# Designing an antibody against ribosomal protein bS6: a guided reading

The target's only tryptophan sits in a strand at the edge of a mixed surface: greasy side chains and aromatic rings lie side by side with arginines and glutamates. A binder here has to satisfy oil and charge at once. The target is bS6, a protein of the small ribosomal subunit, from Chloroflexota.

Target sequence: MSKNRIYELTVLIHPQLEEDARKQLVEQITKMVSVGEGADEQIAVTHWGSRSMAYEIKNSREAYYVYFEGPMDGSKIREVERQFTYNDDILRYLFVRKED

The binder is an antibody Fv, with a heavy chain (H:) and a light chain (L:). Residues are numbered sequentially along each chain, and target residues carry no prefix.

Starting design: VH: QVQLVQSGAEVKKPGASVKVSCKASGYTDDLVAYNWVRQAPGQGLEWMGWIIPLYGRTNYAQKVQGRVTMTADTSTSTAYMDLRSLRSDDTAVYYCARPDFEEHGLYLLNMGVWGQGTTVTVSS VL: DIVMTQTPLSLSVTPGQPASISCKSSQSLVASAGETLLYWYLQKPGQPPQLLIYEASNRFSGVPDRFSGSGSGTDFTLKISRVEAEDVGIYYCMQGVHSPATFGQGTKVEIK

Backbone model:
Amino acid sequence: MSKNRIYELTVLIHPQLEEDARKQLVEQITKMVSVGEGADEQIAVTHWGSRSMAYEIKNSREAYYVYFEGPMDGSKIREVERQFTYNDDILRYLFVRKED
Amino acid sequence: QVQLVQSGAEVKKPGASVKVSCKASGYTDDLVAYNWVRQAPGQGLEWMGWIIPLYGRTNYAQKVQGRVTMTADTSTSTAYMDLRSLRSDDTAVYYCARPDFEEHGLYLLNMGVWGQGTTVTVSS
Amino acid sequence: DIVMTQTPLSLSVTPGQPASISCKSSQSLVASAGETLLYWYLQKPGQPPQLLIYEASNRFSGVPDRFSGSGSGTDFTLKISRVEAEDVGIYYCMQGVHSPATFGQGTKVEIK
Repeated sequence: MSKNRIYELTVLIHPQLEEDARKQLVEQITKMVSVGEGADEQIAVTHWGSRSMAYEIKNSREAYYVYFEGPMDGSKIREVERQFTYNDDILRYLFVRKED
Repeated sequence: QVQLVQSGAEVKKPGASVKVSCKASGYTDDLVAYNWVRQAPGQGLEWMGWIIPLYGRTNYAQKVQGRVTMTADTSTSTAYMDLRSLRSDDTAVYYCARPDFEEHGLYLLNMGVWGQGTTVTVSS
Repeated sequence: DIVMTQTPLSLSVTPGQPASISCKSSQSLVASAGETLLYWYLQKPGQPPQLLIYEASNRFSGVPDRFSGSGSGTDFTLKISRVEAEDVGIYYCMQGVHSPATFGQGTKVEIK
């Protein structure tokens, strides 16, 4: 059985996404990485805001940074990464296991 | 595409400190880890730790824990490694390394881009 | 710390012939997401290391297809199907599963 470790996740969201849609995306991401029902509230979400990027990605030189921290299921990370790659509103992402 | 340029060679005495810099060019993204790896003369590679500039978070190898501080300045795209209380066995080439900018979803230790190395010599 | 053991430590190869380097870890390198965090680097004379293989078997961008990685769990192999003069250097395996990341002791590849 996979262990539920504390992870950090940063997601770079396309700045064209309006605030309400971005809020919905953040909630969706929280559910995708949560370890079970009701675990969404164990994920701390911090909005870092817009920042410049070195290259244009999907017609943007900026991204909206959102940081997630909390218990996540490591066994789901590869599937979550695939879902992020499919999502045109997500420019980049990084998972880091917060050890121990 | 991303290039890492390190500061120049240093000669130090035992007990001193050294601070090596690693400047990224063509890059404003801080969503990466900068790794520091050293190589003593005629020896293999030894990982020292990493820093994630966005988080300010570090992970140090136990062997250098307590003597090393890794920092970064995202406004200049520069990472730093400060090694204190130098000993003769700290004589090495010190490298910084990070993932390539365009690689998607990579873990912290995909060291696809390396600096040229900084020789630190610790001698009396 | 995870110990990484390479064999052989030195290899002298006639150009055009295959080469094979073994790397064994003291613990499994399979991470919680199922990926195998085993890497191969080449350090050519006078140069910094360069990444060849990530996640045991994936060639890094720009790496020729004569390089291949294989293995699972604790036993890994780097193969060079036909060694060329530019392949000379020291090859290192590295694990990234547990802190600290650790390298093998290196395998020096020379042209005979």

Nothing here has been tested at the bench; the structures and the effects on binding are all model predictions.

In the starting model, H:D29 forms a salt bridge with R92, and H:R57 forms one with E8. H:L31 packs against T10, L12, Y93 and L94, while H:I52 and H:L108 rest on V96. H:Y55 covers E8, T10, Y67 and V96. On the light chain, L:S32 hydrogen-bonds to Y7 and L:E55 pairs with R78.

Each candidate below changes the running best, which at first is the starting design. Try to answer each question before reading on.

## 1. Candidate H:E103->S

What change in predicted affinity results from the mutation H:E103->S, in CDR-H3?

Prediction: affinity holds steady, so the running best is unchanged. E103 makes only glancing contact with R92, and S103 makes no lasting contact with the target. A small polar side chain replaces a charged one, but the original was doing little at the interface, which probably explains the flat result.

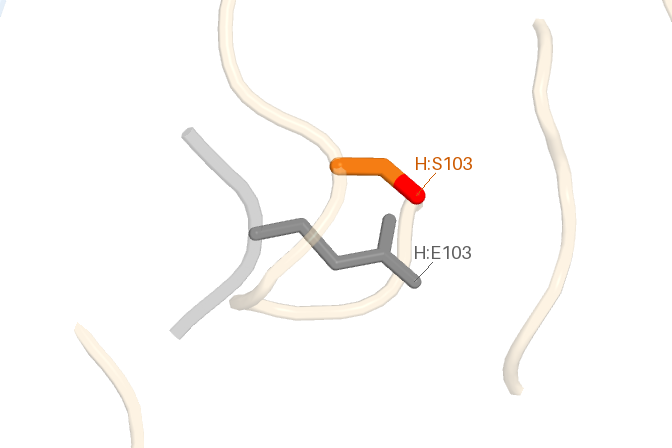
H:E103->S in close-up, old side chain gray and new one orange, with no target residue (blue) near enough to be drawn. Each close-up shows one of several predicted models, with close polar atoms joined by dashes; the text follows the consensus of the predictions, so the two can differ.

## 2. Candidate H:R57->E

Suppose we introduce H:R57->E, in CDR-H2. What happens to binding?

Prediction: binding stays put, and the running best keeps R57. That is surprising on paper. R57 forms a salt bridge with E8, hydrogen-bonds to the backbone of R97 and packs on K98. E57 instead places a negative charge close to the negative E8. The contacts alone do not explain why this reversal costs so little.

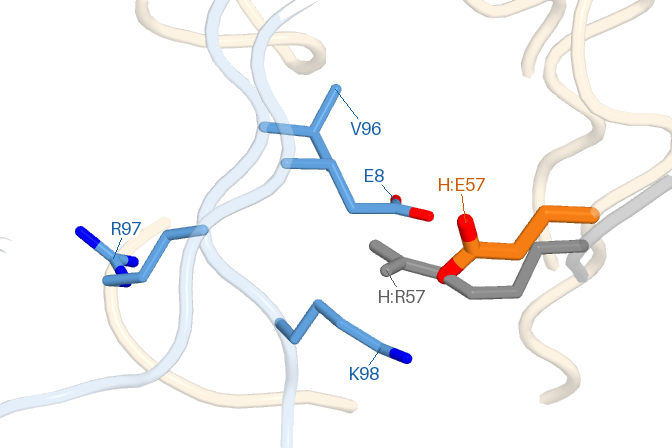
H:R57->E in close-up, with target residues E8, V96, R97 and K98.

## 3. Candidate H:Y55->N

What is the expected outcome of H:Y55->N, also in CDR-H2, relative to the running best?

Prediction: likely impaired, so Y55 stays. The tyrosine packs on E8, T10, Y67 and V96 and hydrogen-bonds to T10. The model cannot place N55 with confidence, so its new contacts are unknown. Asparagine is polar but has no aromatic ring, and losing that broad surface is a plausible reason for the drop.

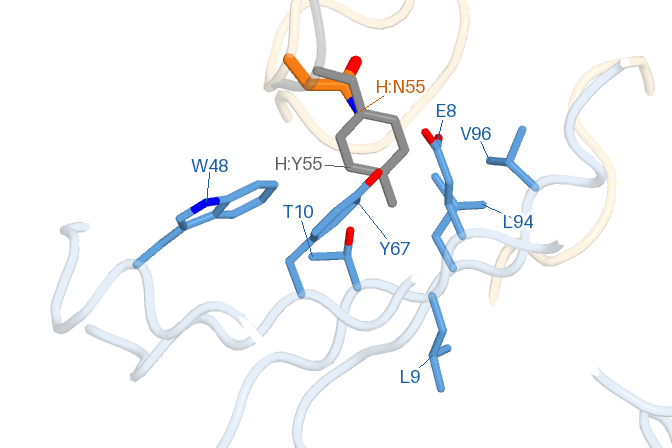
H:Y55->N in close-up, with target residues including E8, T10, W48, Y67 and V96.

## 4. Candidate H:I52->W

What change in predicted affinity results from H:I52->W, another CDR-H2 mutation?

Prediction: affinity falls, and I52 is retained. Isoleucine packs on V96, a modest greasy contact. Tryptophan is greasy too, but much larger, and the model gives no reliable position for it. Excess bulk may be the problem, though without a trustworthy pose this remains a guess.

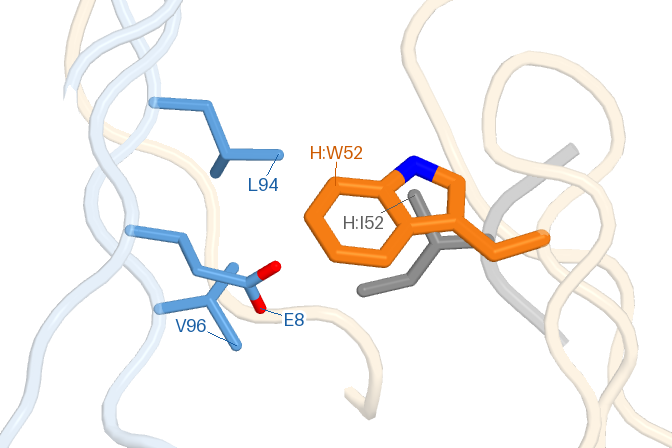
H:I52->W in close-up, with target residues E8, L94 and V96.

## 5. Candidate H:Y27->R with H:I52->N

Suppose we introduce two mutations together, H:Y27->R in CDR-H1 and H:I52->N in CDR-H2. What happens to binding?

Prediction: binding decreases, and neither mutation is carried forward. Y27 has no steady contact with the target at this stage, whereas I52 packs on V96. Neither replacement is placed confidently. Swapping a greasy side chain for a polar one beside V96 could well hurt, but the two changes arrive together, so the loss cannot be assigned to either.

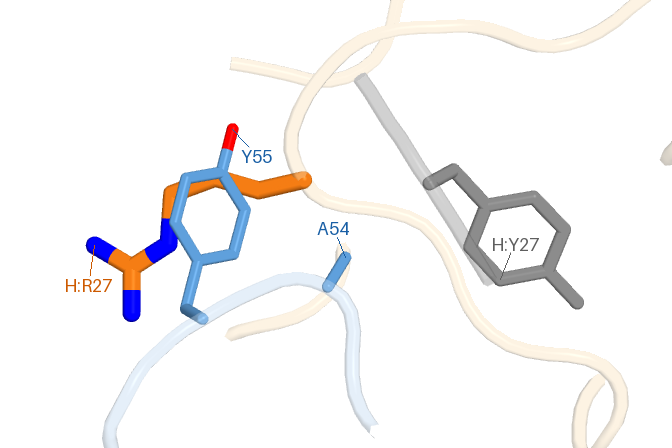
H:Y27->R in close-up, laid onto the earlier design's pose, with target residues A54 and Y55.

## 6. Candidate H:G105->V

What is the expected outcome of H:G105->V, in CDR-H3, relative to the running best?

Prediction: likely comparable, so G105 remains. Glycine, with no side chain to speak of, only brushes E81 and Y93. Valine makes equally slight contact, now with L94 and F95. Nearby, H:H104 loses its hydrogen bond to Y93. The added greasy surface gains no firm hold, which fits the lack of any clear change.

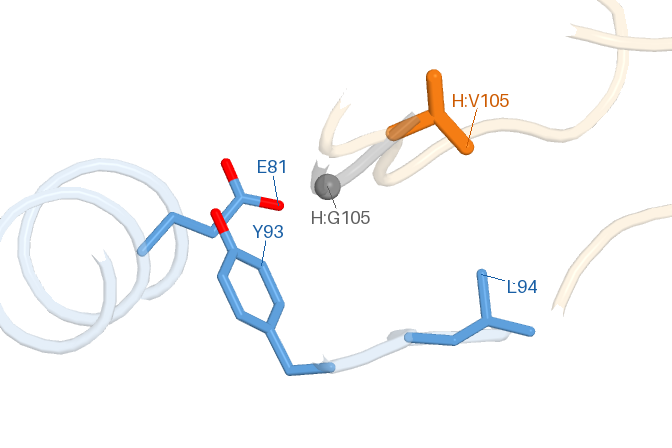
H:G105->V in close-up, with target residues E81, Y93 and L94.

## 7. Candidate H:R57->Y

What change in predicted affinity results from H:R57->Y, in CDR-H2?

Prediction: affinity falls, and R57 stays in the running best. Arginine's salt bridge with E8, its hydrogen bond to the backbone of R97 and its packing on K98 are the contacts at stake. Tyrosine has no confident placement. Lost charge pairing cannot be the whole story, since E57 also gives it up without a clear penalty; a bulky, uncharged ring may simply suit this spot less well.

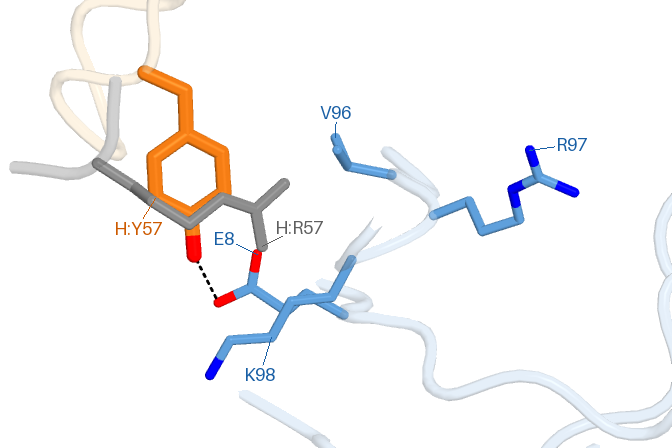
H:R57->Y in close-up, with target residues E8, V96, R97 and K98.

## 8. Candidate L:S32->D

Suppose we introduce L:S32->D, in CDR-L1 of the light chain. What happens to binding?

Prediction: binding increases, and D32 joins the running best. S32 hydrogen-bonds to Y7. D32 keeps that bond, adds salt bridges with R5 and R97, and packs on G74. A negative side chain between two positive ones is a natural chemical match, and that is the likeliest reason for the gain.

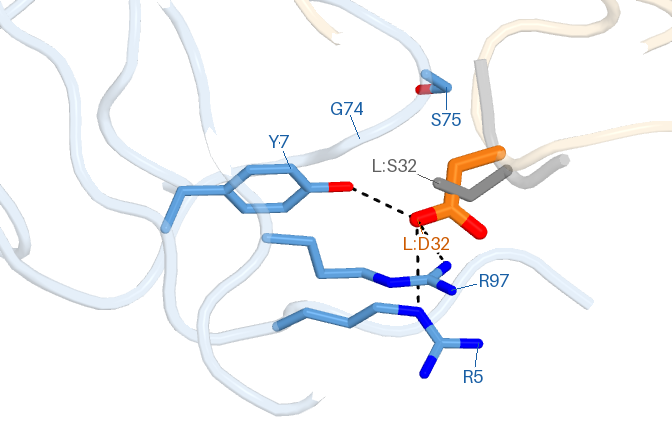
L:S32->D in close-up, with target residues R5, Y7, G74, S75 and R97.

## 9. Candidate H:F101->G with H:G105->K

What is the expected outcome of H:F101->G and H:G105->K, both in CDR-H3, relative to the running best?

Prediction: likely much improved. Both mutations are carried forward alongside L:D32. F101 packs on Y55, I57 and R92; G101 gives up that packing but keeps a backbone hydrogen bond to R92. At 105, a residue that barely touched the target becomes a lysine that packs on E81 and Y93 and forms a salt bridge with E81.

The surroundings shift as well. H:Y55 gains a hydrogen bond to E8 and H:W50 packs on V96, while H:L31 loses its packing on L12 and Y93. The new opposite-charge pair with E81 probably helps, but the mutations were not separated, so their shares are unknown.

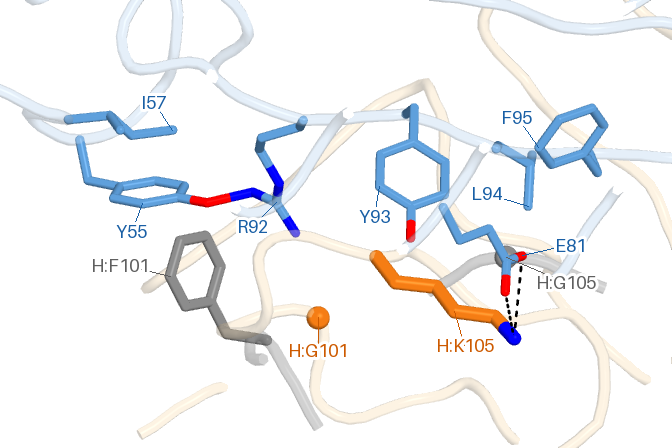
H:F101->G and H:G105->K in close-up, with target residues including Y55, I57, E81, R92 and Y93.

## 10. Candidate H:R57->H with H:K105->I

What change in predicted affinity results from H:R57->H in CDR-H2 together with H:K105->I in CDR-H3?

Prediction: affinity falls sharply, so R57 and K105 both stay. H57 still packs on E8 and hydrogen-bonds to it, but the salt bridge is gone. I105 still packs on E81, but cannot pair with its charge. H:Y55 also loses its contacts with E8, and H:H104 its packing on F84. Two charge pairs vanish at once, a reasonable explanation for the drop, though not one that can be divided between the mutations.

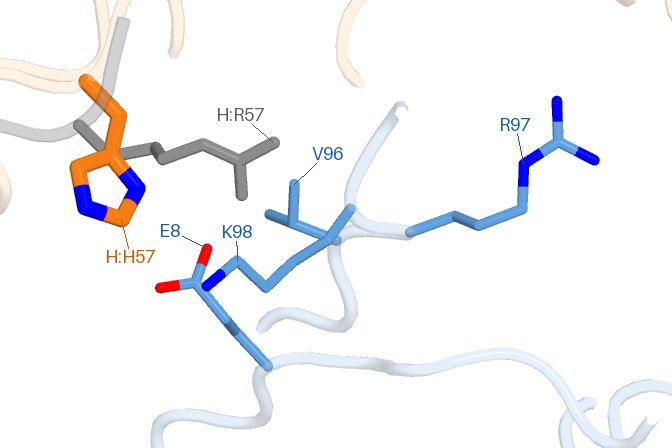
H:R57->H in close-up, with target residues E8, V96, R97 and K98.

## 11. Candidate H:Y55->F

Suppose we introduce H:Y55->F, in CDR-H2. What happens to binding?

Prediction: binding decreases, and Y55 is kept. This mutation removes only the hydroxyl. Y55 hydrogen-bonds to E8 and packs on E8, W48 and Y67; F55 packs on T10 and W48 with no hydrogen bond. The ring alone appears not to be enough, and the missing polar group is the likely reason. Small losses elsewhere, including a backbone hydrogen bond from L:G34 to R78, may add to it.

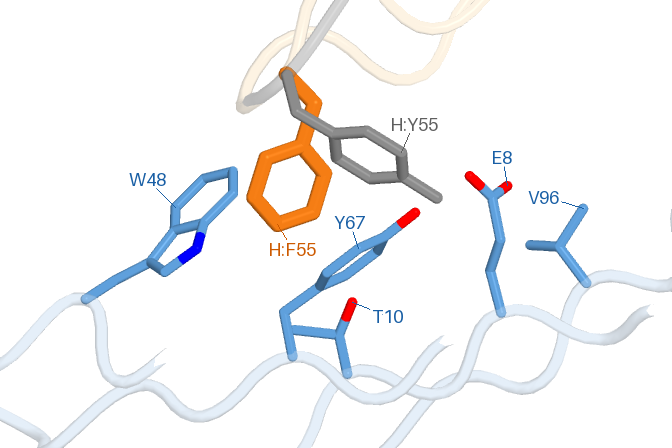
H:Y55->F in close-up, with target residues E8, T10, W48, Y67 and V96.

## 12. Candidate H:L31->F

What is the expected outcome of H:L31->F, in CDR-H1, relative to the running best?

Prediction: likely much impaired, so L31 stays. Yet the contact list looks richer: L31 packs on T10 and L94, while F31 packs on those two plus L12 and Y93. Against that, H:Y55 loses its packing on Y67, and H:H104 loses F84. Phenylalanine's larger size may disturb its neighbors, but the contacts do not fully account for so large a fall.

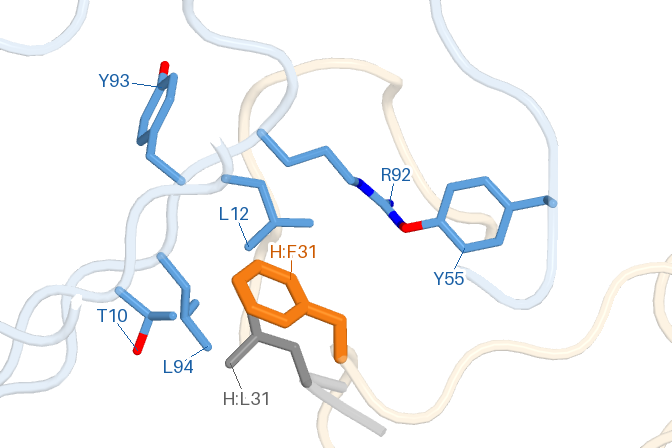
H:L31->F in close-up, with target residues including T10, L12, R92, Y93 and L94.

## 13. Candidate H:R57->W

What change in predicted affinity results from H:R57->W, in CDR-H2?

Prediction: affinity falls sharply, and R57 remains. W57 packs on E8 and Y67 but cannot form arginine's salt bridge with E8. H:Y55 also swaps its hydrogen bond to E8 for one to T10. As with tyrosine at this position, a large uncharged ring seems a poor substitute for arginine.

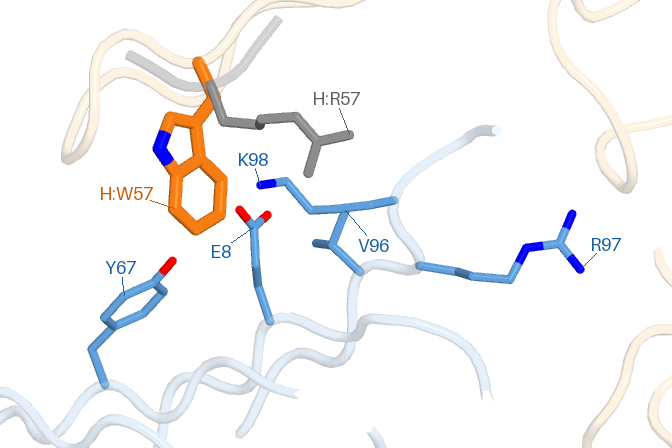
H:R57->W in close-up, with target residues E8, Y67, V96, R97 and K98.

## 14. Candidate H:L31->S with H:R57->N

Suppose we introduce H:L31->S in CDR-H1 and H:R57->N in CDR-H2 together. What happens to binding?

Prediction: binding decreases greatly, and neither mutation is adopted. L31 packs on T10 and L94; R57 packs on E8 and pairs with its charge. Neither new side chain has a confident position. Serine offers little greasy surface and asparagine no charge, so both losses are plausible causes, but their separate effects are unknown.

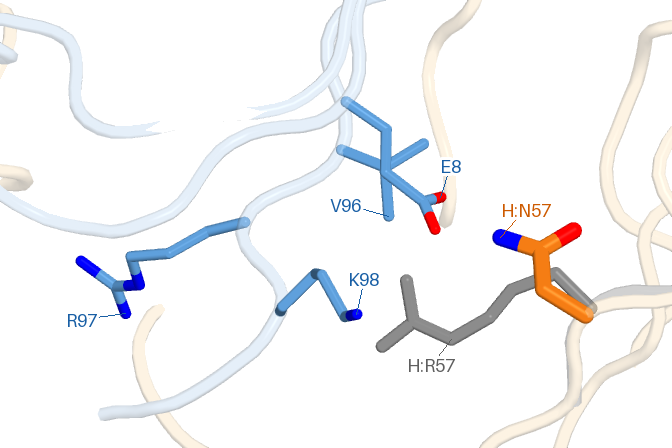
H:R57->N in close-up, laid onto the earlier design's pose, with target residues E8, V96, R97 and K98.

## 15. Candidate H:L31->Y

What is the expected outcome of H:L31->Y, in CDR-H1, relative to the running best?

Prediction: likely impaired, so L31 holds its place. Y31 trades packing on T10 and L94 for packing on L12 and Y65, and H:H104 loses its contact with F84. Like phenylalanine, tyrosine is bulkier than leucine, and the site may have little room for a ring here.

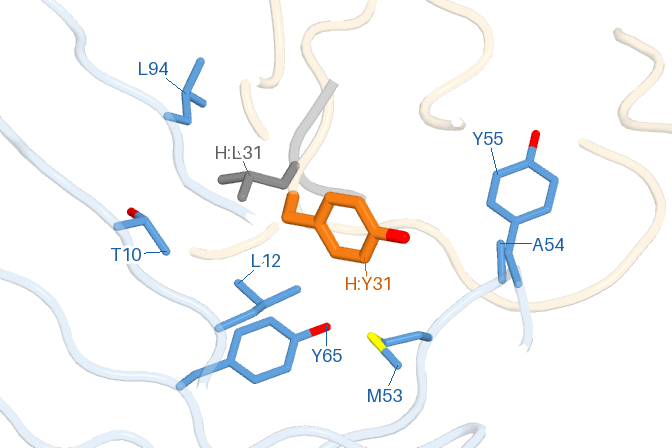
H:L31->Y in close-up, with target residues including T10, L12, A54, Y65 and L94.

## 16. Candidate H:T28->F

What change in predicted affinity results from H:T28->F, in CDR-H1?

Prediction: affinity rises, and F28 joins the running best. The direct contacts do not explain it: T28 and F28 both only graze A54. Elsewhere, H:L31 gains packing on L12 and H:E102 packs on Y55, while H:E103 loses a backbone hydrogen bond to R92 and H:L108 its packing on V96. With gains and losses mixed, the cause stays open.

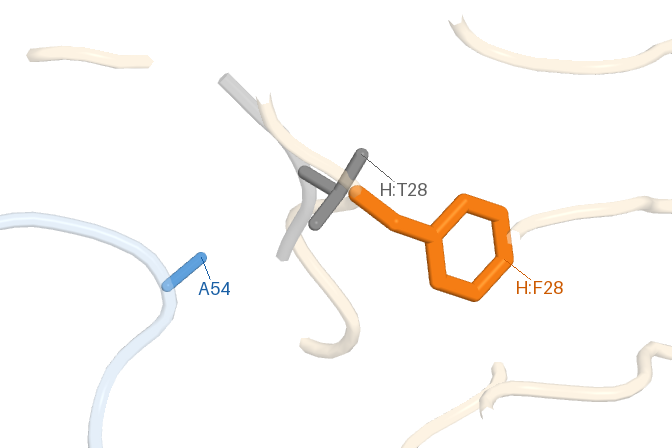
H:T28->F in close-up, with target residue A54.

## The overall best

The best design carries L:S32->D, H:F101->G, H:G105->K and H:T28->F, and is predicted to bind far better than the start.

Final design: VH: QVQLVQSGAEVKKPGASVKVSCKASGYFDDLVAYNWVRQAPGQGLEWMGWIIPLYGRTNYAQKVQGRVTMTADTSTSTAYMDLRSLRSDDTAVYYCARPDGEEHKLYLLNMGVWGQGTTVTVSS VL: DIVMTQTPLSLSVTPGQPASISCKSSQSLVADAGETLLYWYLQKPGQPPQLLIYEASNRFSGVPDRFSGSGSGTDFTLKISRVEAEDVGIYYCMQGVHSPATFGQGTKVEIK

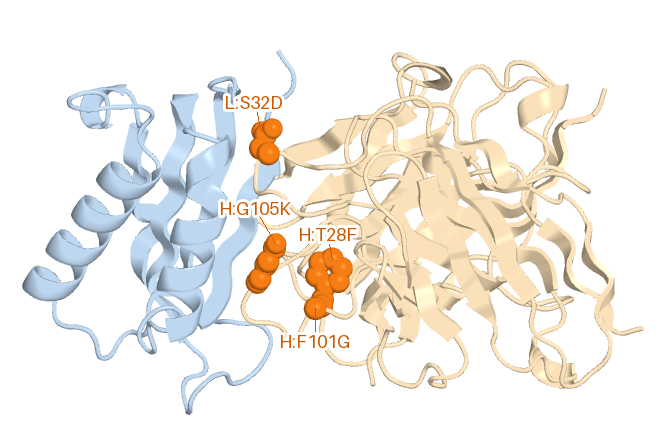
The whole final complex, with the target pale blue, the binder pale orange and the side chains that differ from the start as orange spheres.

## What this target wants from a binder

The predictions favor matching charge with charge around a greasy center. At L:32, an acidic side chain suits R5 and R97. At H:105, lysine suits E81; valine brought no clear change in the starting design, and isoleucine appeared in a much weaker pair. Lysine's own share remains uncertain because it arrived with H:F101->G.

H:55 wants tyrosine, ring and hydroxyl together: phenylalanine and asparagine both fare worse. H:31 favors leucine, with the larger phenylalanine and tyrosine predicted to weaken binding; serine was tried only in a pair. At H:52, isoleucine is the safer choice: tryptophan does worse, and asparagine was tested only alongside another mutation.

At H:57, arginine is the favored choice, and tyrosine and tryptophan are best avoided. Histidine and asparagine appear only in losing pairs. Glutamate's neutral result in the starting design warns against treating the salt bridge with E8 as the whole explanation.

The final model also shows H:D29 paired with R92, and H:H104 and H:L106 lying along the strand around Y93. Those positions were never varied, so their importance is inferred from the pose alone. Finally, H:28 is a reminder that a predicted gain can come without an obvious new contact, and H:31 that a longer contact list does not guarantee better predicted binding.